An antibody against this site had to fit a largely helical surface on which glutamates, arginines and nonpolar side chains lay close together. Covering such a surface strips water from charged groups, which then need polar partners in its place. The target was a sigma-70 family RNA polymerase sigma factor from an unclassified Janthinobacterium, possibly a single domain of it.

Target sequence: MDLVREDSPEEICSAMETGMEVVRFVANLSPPLKKALLLREEEGMSYDEIAIKMECPMGTVRSRIHRARAEIRKILEKDQ

Starting antibody Fv: VH: QVQLVQSGAEVKKPGSSVKVSCKASGYTFTHYHIHWVRQAPGQGLEWMGWIYPSSGTTQYNEKFKGRVTITADKSTSTAYMELSSLRSEDTAVYYCARGLFYPDYWGQGTTVTVSS VL: DIQMTQSPSSLSASVGDRVTITCKASQNVIDYVAWYQQKPGKAPKSLISSASILKSGVPSRFSGSGSGTDFTLTISSLQPEDFATYFCQQYDERPYTFGQGTKVEIK

Co-folded model of the target and the binder:
Amino acid sequence: MDLVREDSPEEICSAMETGMEVVRFVANLSPPLKKALLLREEEGMSYDEIAIKMECPMGTVRSRIHRARAEIRKILEKDQ
Amino acid sequence: QVQLVQSGAEVKKPGSSVKVSCKASGYTFTHYHIHWVRQAPGQGLEWMGWIYPSSGTTQYNEKFKGRVTITADKSTSTAYMELSSLRSEDTAVYYCARGLFYPDYWGQGTTVTVSS
Amino acid sequence: DIQMTQSPSSLSASVGDRVTITCKASQNVIDYVAWYQQKPGKAPKSLISSASILKSGVPSRFSGSGSGTDFTLTISSLQPEDFATYFCQQYDERPYTFGQGTKVEIK
Repeated sequence: MDLVREDSPEEICSAMETGMEVVRFVANLSPPLKKALLLREEEGMSYDEIAIKMECPMGTVRSRIHRARAEIRKILEKDQ
Repeated sequence: QVQLVQSGAEVKKPGSSVKVSCKASGYTFTHYHIHWVRQAPGQGLEWMGWIYPSSGTTQYNEKFKGRVTITADKSTSTAYMELSSLRSEDTAVYYCARGLFYPDYWGQGTTVTVSS
Repeated sequence: DIQMTQSPSSLSASVGDRVTITCKASQNVIDYVAWYQQKPGKAPKSLISSASILKSGVPSRFSGSGSGTDFTLTISSLQPEDFATYFCQQYDERPYTFGQGTKVEIK
């Protein structure tokens, strides 16, 4: 249960900081993880399309995206 | 706090279109997807699509392809969903939701009633 | 499309009961499952992502488990505010799909 008032400046700043932390984290991902993630989340490609574009097996695509998403989830849900 | 405020209820005739707005606040609008999900009376939830406001990229549920258009206005932090060629089966509550991989914060919903 | 099948469709329980809701995906979705709570006339509220990760502010009596095709939401000690409809959702492949819902009612 969140007992902090909904409109506090600290809550607004914290939500904006979380989004920026994710952006910075993505910018610093290793090239294969970053490319797979951005093709999925920014360009909206299917796993098949990403596999073709990156010239790698679909299992590798899914693994790269899963690892990248897991790290981002930690940022989104930190303090849990 | 993250907040998504949707436009008011609509009553529409079959064959017309509806455009629902979703004003986001409390976070950086371009950092997350906006999803659209609908719920017919007494029914479950149905994902319609998302937009990534930073790029304008959209993805749609093929069920609605050709009838749904999702857009975003970065200057007002507002997303829109337009559904055309309305049928009585389109009567539902339409939700927008923020999320990076899945809907996590939801708007209050917009009731659209399609009746002749 | 990936089908998400919830069991049961409804259940009756008393305050303090342990409640278990299951969700089966028609194909392997790894851990890309979220759970939602919805009360009448309200928007869904996110409870869990990645099959088992509680969203901030969700009471610890809620837990999720599973991977692959079989997923479970557990409420360890049901409270009066937990009487609601619960949905699972996969976000592995588009279109993202929801289970049909499980209504948890007062016994």

Residues were numbered sequentially along each chain, without an antibody numbering scheme. All interfaces were predicted, and every change in binding was computed from them rather than measured. Each round mutated the parent, meaning the best design so far, and only a variant that improved on it was carried forward.

In round 1, heavy-chain F101N + light-chain Y32Q sent computed binding down sharply. In the parent, Phe101 of CDR-H3 lay against target Glu41, Arg69 and Ile72, and Tyr32 of CDR-L1 against target His66 and Arg69. The variant could not be placed with confidence. Replacing both rings around that arginine with amides probably removed important packing, although the two effects were not separated.

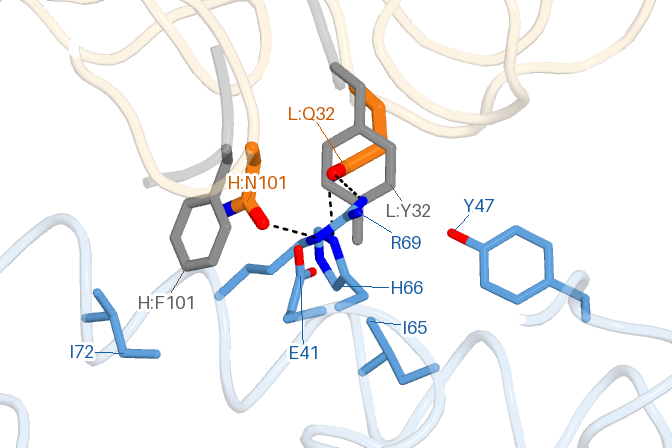
Light-chain Y32Q + heavy-chain F101N, with old side chains in gray, new ones in orange, and target residues including Glu41, His66, Arg69 and Ile72 in blue. Each close-up shows one of several predicted models, with close polar atoms joined by dashes; the text follows the consensus of the predictions, so the two can differ.

Round 2 tried light-chain R94W in CDR-L3, and predicted affinity decreased greatly. Arg94 had hydrogen-bonded to the backbone of target Gly44, despite lying near the like charge of target Arg40. Tryptophan gave no reliable pose, suggesting that the lost bond or the bulky ring outweighed any relief from repulsion.

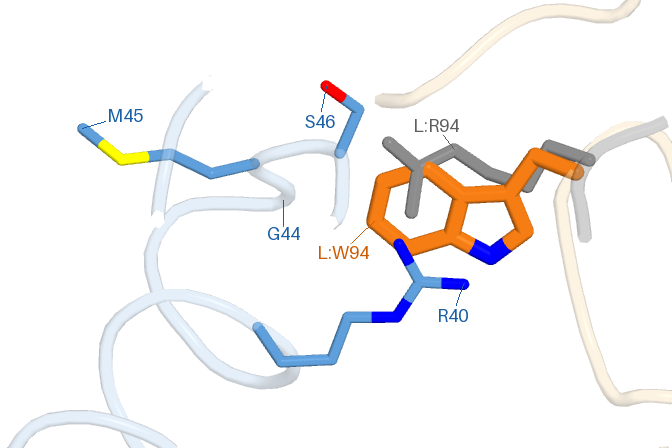
Light-chain R94W, laid onto the parent's pose, beside target Arg40, Gly44, Met45 and Ser46.

Light-chain I53E in CDR-L2 left computed binding about level in round 3. Glutamate kept the packing against target Arg73 and added a salt bridge, but light-chain Ser50 lost its hydrogen bond to the same arginine. The changes may have cancelled, and Ile53 stayed.

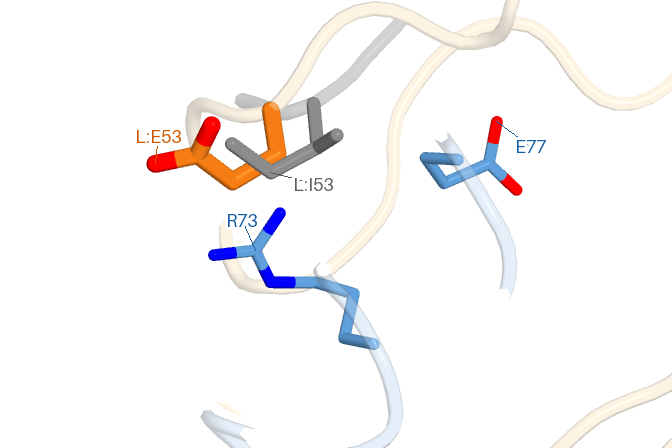
Light-chain I53E with target Arg73 and Glu77.

In round 4, light-chain D92T in CDR-L3 underperformed badly in silico. Asp92 had bonded through its backbone to target Arg40 and Tyr47, while its side chain hydrogen-bonded to that tyrosine and paired with target Arg62. Neutral, branched threonine could not supply the salt bridge, perhaps explaining why no dependable complex emerged.

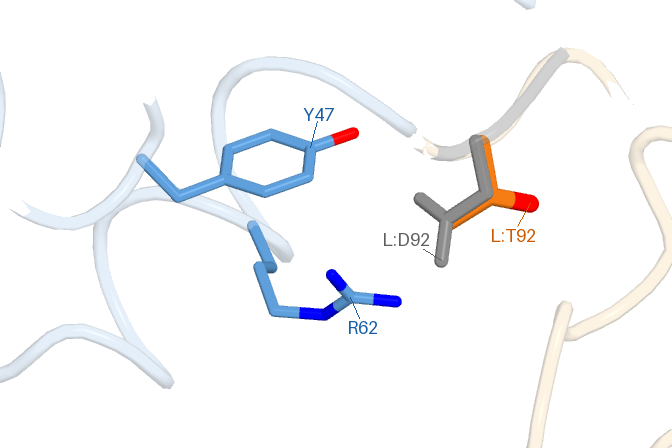
Light-chain D92T, laid onto the parent's pose, with target Tyr47 and Arg62.

Round 5 combined heavy-chain H31S + Y52N, and predicted affinity hardly moved. In CDR-H1, Ser31 retained target Gly19 but let go of Met20 and Val23; in CDR-H2, Asn52 kept a hydrogen bond to target Glu42 without the ring's packing. Heavy-chain His33 and Trp50 switched to that glutamate, and light-chain Asp92 gained a salt bridge with target Arg40, possibly compensating. The parent was retained.

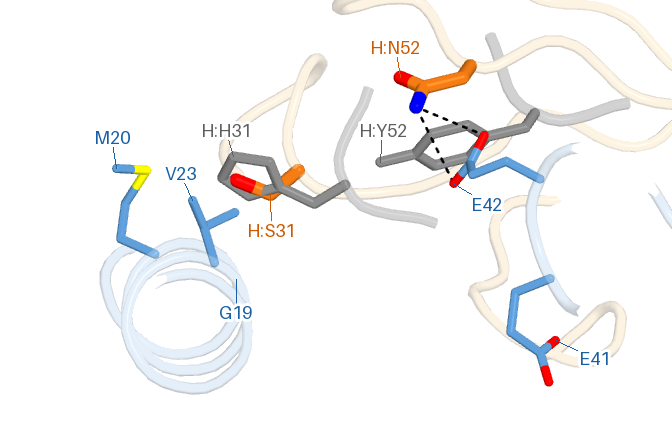
Heavy-chain H31S + Y52N with target Gly19, Met20, Val23, Glu41 and Glu42.

With heavy-chain Q59D + light-chain L54K in round 6, computed binding went down steeply. Gln59 in CDR-H2 had rested on target Gly44 and bonded to its backbone, whereas Leu54 in CDR-L2 had only grazed target Glu77. Neither replacement held a steady contact. Aspartate was probably too short and ill suited to an acidic neighbourhood, but the lysine may have contributed.

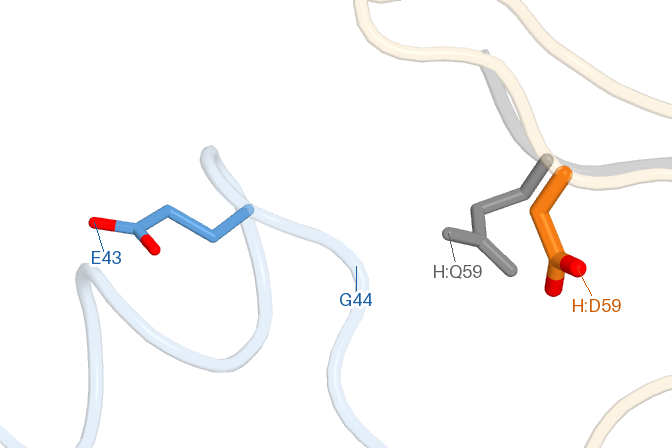
Heavy-chain Q59D beside target Glu43 and Gly44.

Round 7 paired heavy-chain Y32G + light-chain Y32W, and predicted affinity decreased. Glycine gave up packing on target Gly19 and Leu76, while tryptophan still covered target His66 and Arg69. The pose shifted, adding light-chain contacts but detaching heavy-chain His31 from target Gly19, Met20 and Val23. The CDR-H1 losses seemed to exceed the gains.

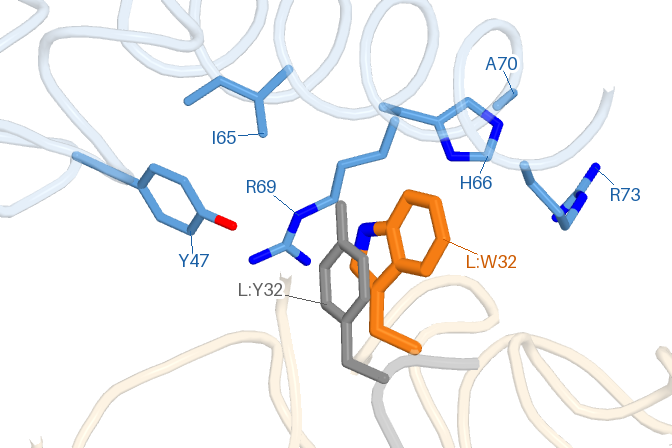
Light-chain Y32W among target residues including Ile65, His66 and Arg69.

In round 8, heavy-chain S55N in CDR-H2 outperformed the parent in silico. Serine had scarcely reached target Glu42, whereas asparagine hydrogen-bonded to its backbone. The slightly longer amide apparently closed the gap with little added bulk, and this variant became the parent.

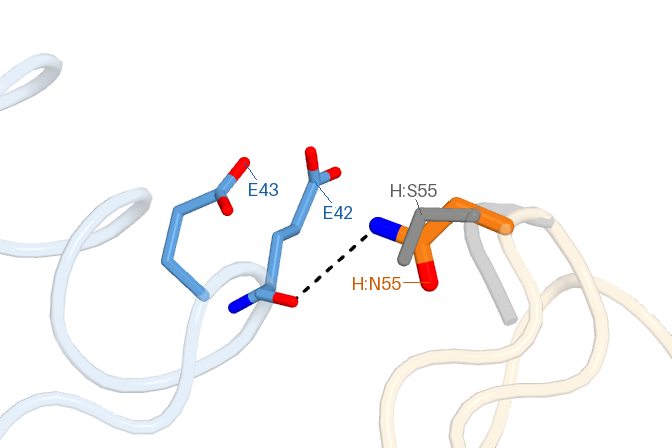
Heavy-chain S55N beside target Glu42 and Glu43.

Light-chain Y91H in CDR-L3 took computed binding down in round 9. Tyrosine had only brushed target Arg69, and histidine made a backbone hydrogen bond to it. Target Arg73 gained a salt bridge with light-chain Asp31 but lost its packing with light-chain Ile53. These contacts did not readily explain the decline.

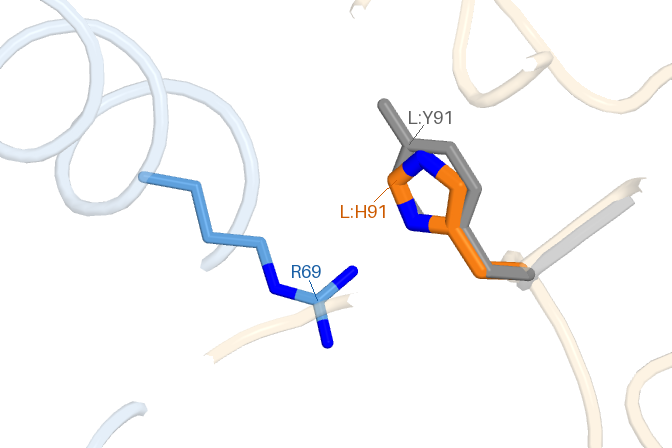
Light-chain Y91H with target Arg69.

Round 10 tried heavy-chain N55Y, and predicted affinity decreased sharply. Tyrosine packed against target Glu42 and Glu43 and hydrogen-bonded to the former, but the bond to the target backbone disappeared. The salt bridge from light-chain Glu93 to target Arg62 also broke. Despite some new contacts elsewhere, the ring probably disturbed a fit that suited the compact amide.

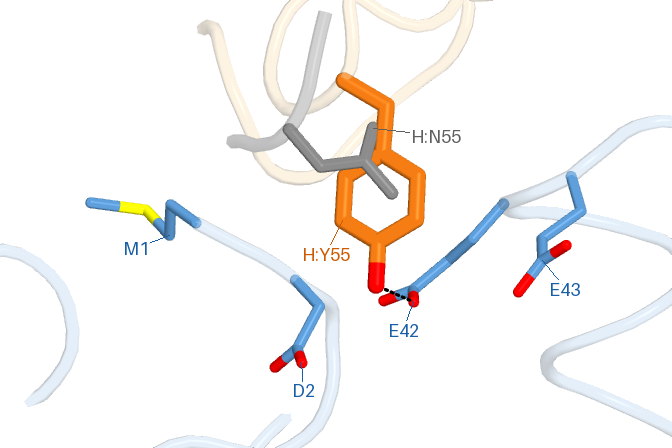
Heavy-chain N55Y with target Met1, Asp2, Glu42 and Glu43.

With heavy-chain H31Y in round 11, computed binding went up. Tyrosine preserved the histidine's packing on target Gly19, Met20 and Val23 and extended it to Glu17. The larger ring presumably covered this mostly nonpolar patch more fully. Tyr31 joined Asn55 in the parent.

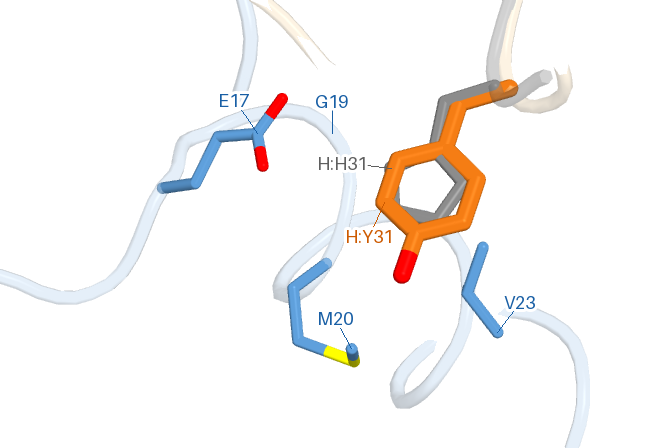
Heavy-chain H31Y with target Glu17, Gly19, Met20 and Val23.

In round 12, heavy-chain D104E in CDR-H3 left predicted affinity essentially unchanged. Aspartate had made no lasting target contact, and the longer glutamate approached the like charge of target Glu77 at no evident cost. The parent stood.

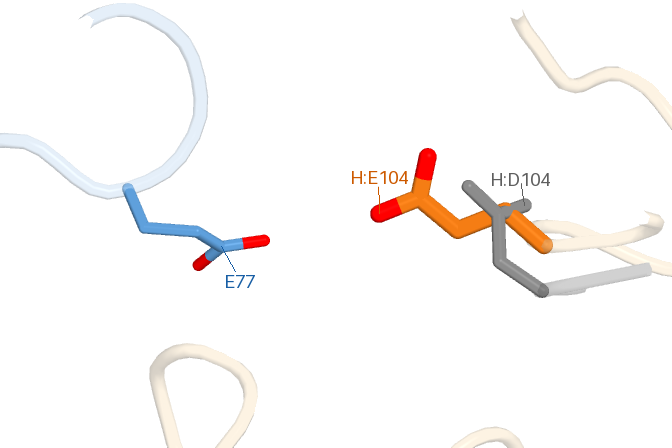
Heavy-chain D104E near target Glu77.

Heavy-chain H33D in CDR-H1 underperformed severely in silico in round 13. His33 had packed against target Glu41 and bonded to its backbone, and the variant found no trustworthy pose. Aspartate probably both removed that support and repelled the target's run of Glu41, Glu42 and Glu43.

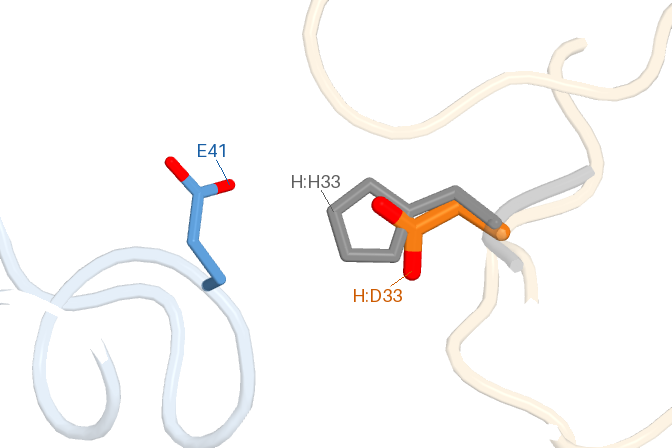
Heavy-chain H33D, laid onto the parent's pose, beside target Glu41.

Round 14 introduced light-chain D31G in CDR-L1, and computed binding went far down. Glycine lost the aspartate's hydrogen bond and packing with target His66. New hydrogen bonds formed elsewhere, but light-chain Lys55 and Glu93 lost their salt bridges to target Glu77 and Arg62, respectively. Asp31 may therefore have helped to position the wider light-chain surface.

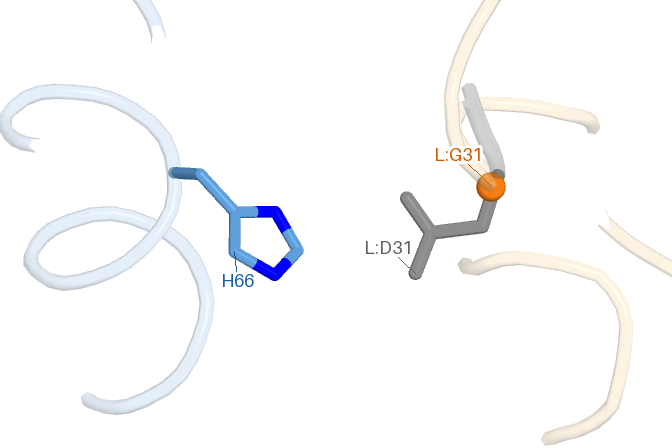
Light-chain D31G beside target His66.

In round 15, heavy-chain D104E + light-chain I30M increased predicted affinity. Ile30 in CDR-L1 had only skimmed target Arg62 and His66 in the parent, whereas the longer, flexible methionine settled against His66. Heavy-chain Glu104 again lay near target Glu77. Because D104E alone had been neutral on the same parent, methionine was the likely source of the gain. Both mutations were carried forward.

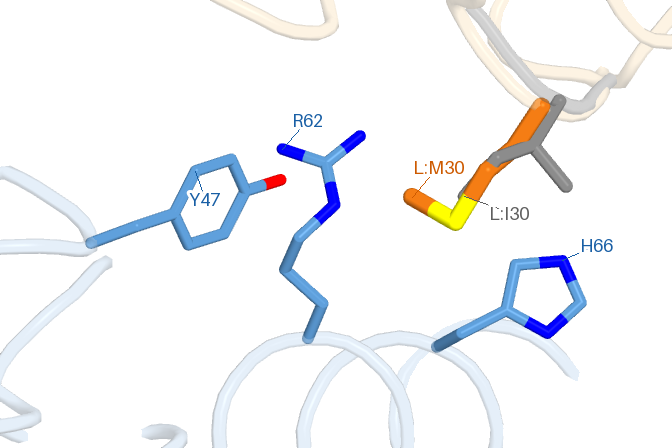
Light-chain I30M with target Tyr47, Arg62 and His66.

Round 16 combined heavy-chain L100I + light-chain Y32F, which underperformed in silico. The CDR-H3 residue moved from target Leu76 to Val22, and phenylalanine added target Ile65 to the tyrosine's contacts. Other contacts also appeared, but light-chain Asp31 lost its packing on target His66, and light-chain Ser50 its bond to target Arg73. This mixed exchange singled out neither mutation.

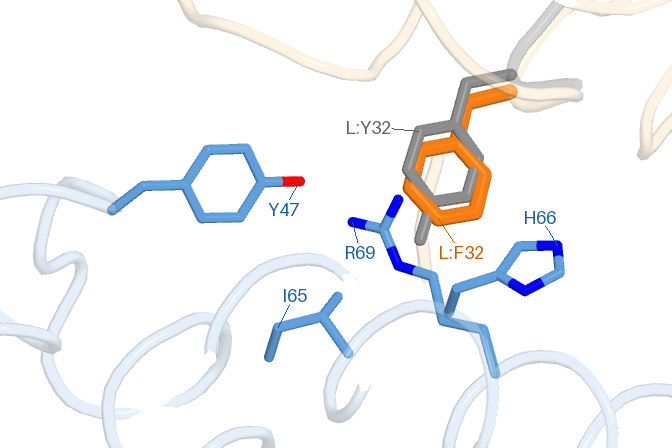
Light-chain Y32F with target Tyr47, Ile65, His66 and Arg69.

Heavy-chain T28N + W50H brought computed binding down in round 17. Thr28 in CDR-H1 had hydrogen-bonded to target Glu17 through backbone and side chain, while asparagine merely grazed target Met16. In CDR-H2, the smaller histidine lost the tryptophan's packing on target Gly44. Either loss could have mattered, as could the reduced packing of heavy-chain Tyr31 and Tyr32.

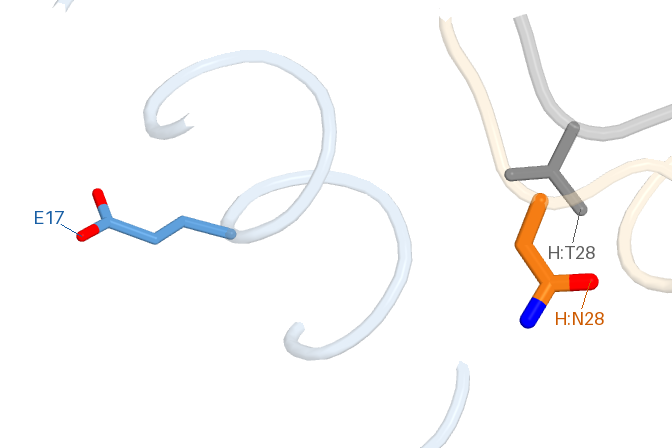
Heavy-chain T28N beside target Glu17.

In round 18, heavy-chain Y32L + F101V decreased predicted affinity greatly. Leucine lost the tyrosine's packing and hydrogen bond at target Gly19. Valine still touched target Arg69 but no longer reached Glu41 or Ile72. Although heavy-chain Leu100 picked up that isoleucine, the smaller aliphatic side chains together apparently could not replace the rings.

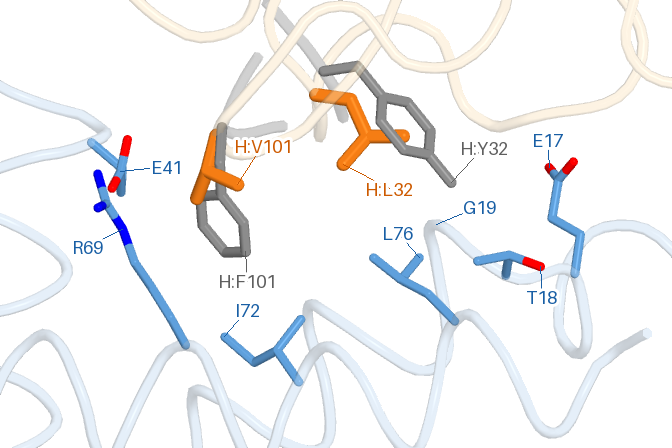
Heavy-chain Y32L + F101V with target residues including Gly19, Glu41, Arg69 and Ile72.

The best design carried heavy-chain H31Y + S55N + D104E and light-chain I30M. It far outperformed the starting antibody in silico, and its interface was predicted with confidence.

Final antibody Fv: VH: QVQLVQSGAEVKKPGSSVKVSCKASGYTFTYYHIHWVRQAPGQGLEWMGWIYPSNGTTQYNEKFKGRVTITADKSTSTAYMELSSLRSEDTAVYYCARGLFYPEYWGQGTTVTVSS VL: DIQMTQSPSSLSASVGDRVTITCKASQNVMDYVAWYQQKPGKAPKSLISSASILKSGVPSRFSGSGSGTDFTLTISSLQPEDFATYFCQQYDERPYTFGQGTKVEIK

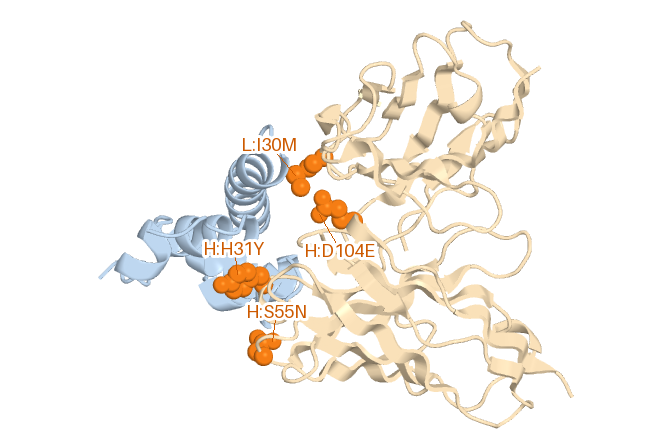
The whole final complex, with the target in pale blue, the antibody in pale orange, and side chains that differ from the start as orange spheres.

The predictions favored aromatic packing bordered by well-placed polar groups. Heavy-chain Phe101 and light-chain Tyr32 flanked target Arg69, and heavy-chain Tyr32 met target Gly19, although all three were tested only in paired mutations. The gains came with modest extensions of reach: tyrosine at heavy-chain 31 over the target patch from Glu17 to Val23, asparagine at heavy-chain 55 to the backbone of target Glu42, and probably methionine at light-chain 30 against target His66.

Along the target stretch from Glu41 to Gly44, the models preferred partners for the backbone, notably heavy-chain His33, light-chain Arg94 and, less certainly, heavy-chain Gln59. Opposite target His66 and Arg62, they preferred aspartate at light-chain 31 and 92, respectively. They disfavored new carboxylates beside the acidic stretch, bulky rings at heavy-chain 55 or light-chain 94, histidine at light-chain 91, and shrinking the central aromatics. An added salt bridge or hydrogen bond did not reliably raise computed binding when another contact was lost in exchange.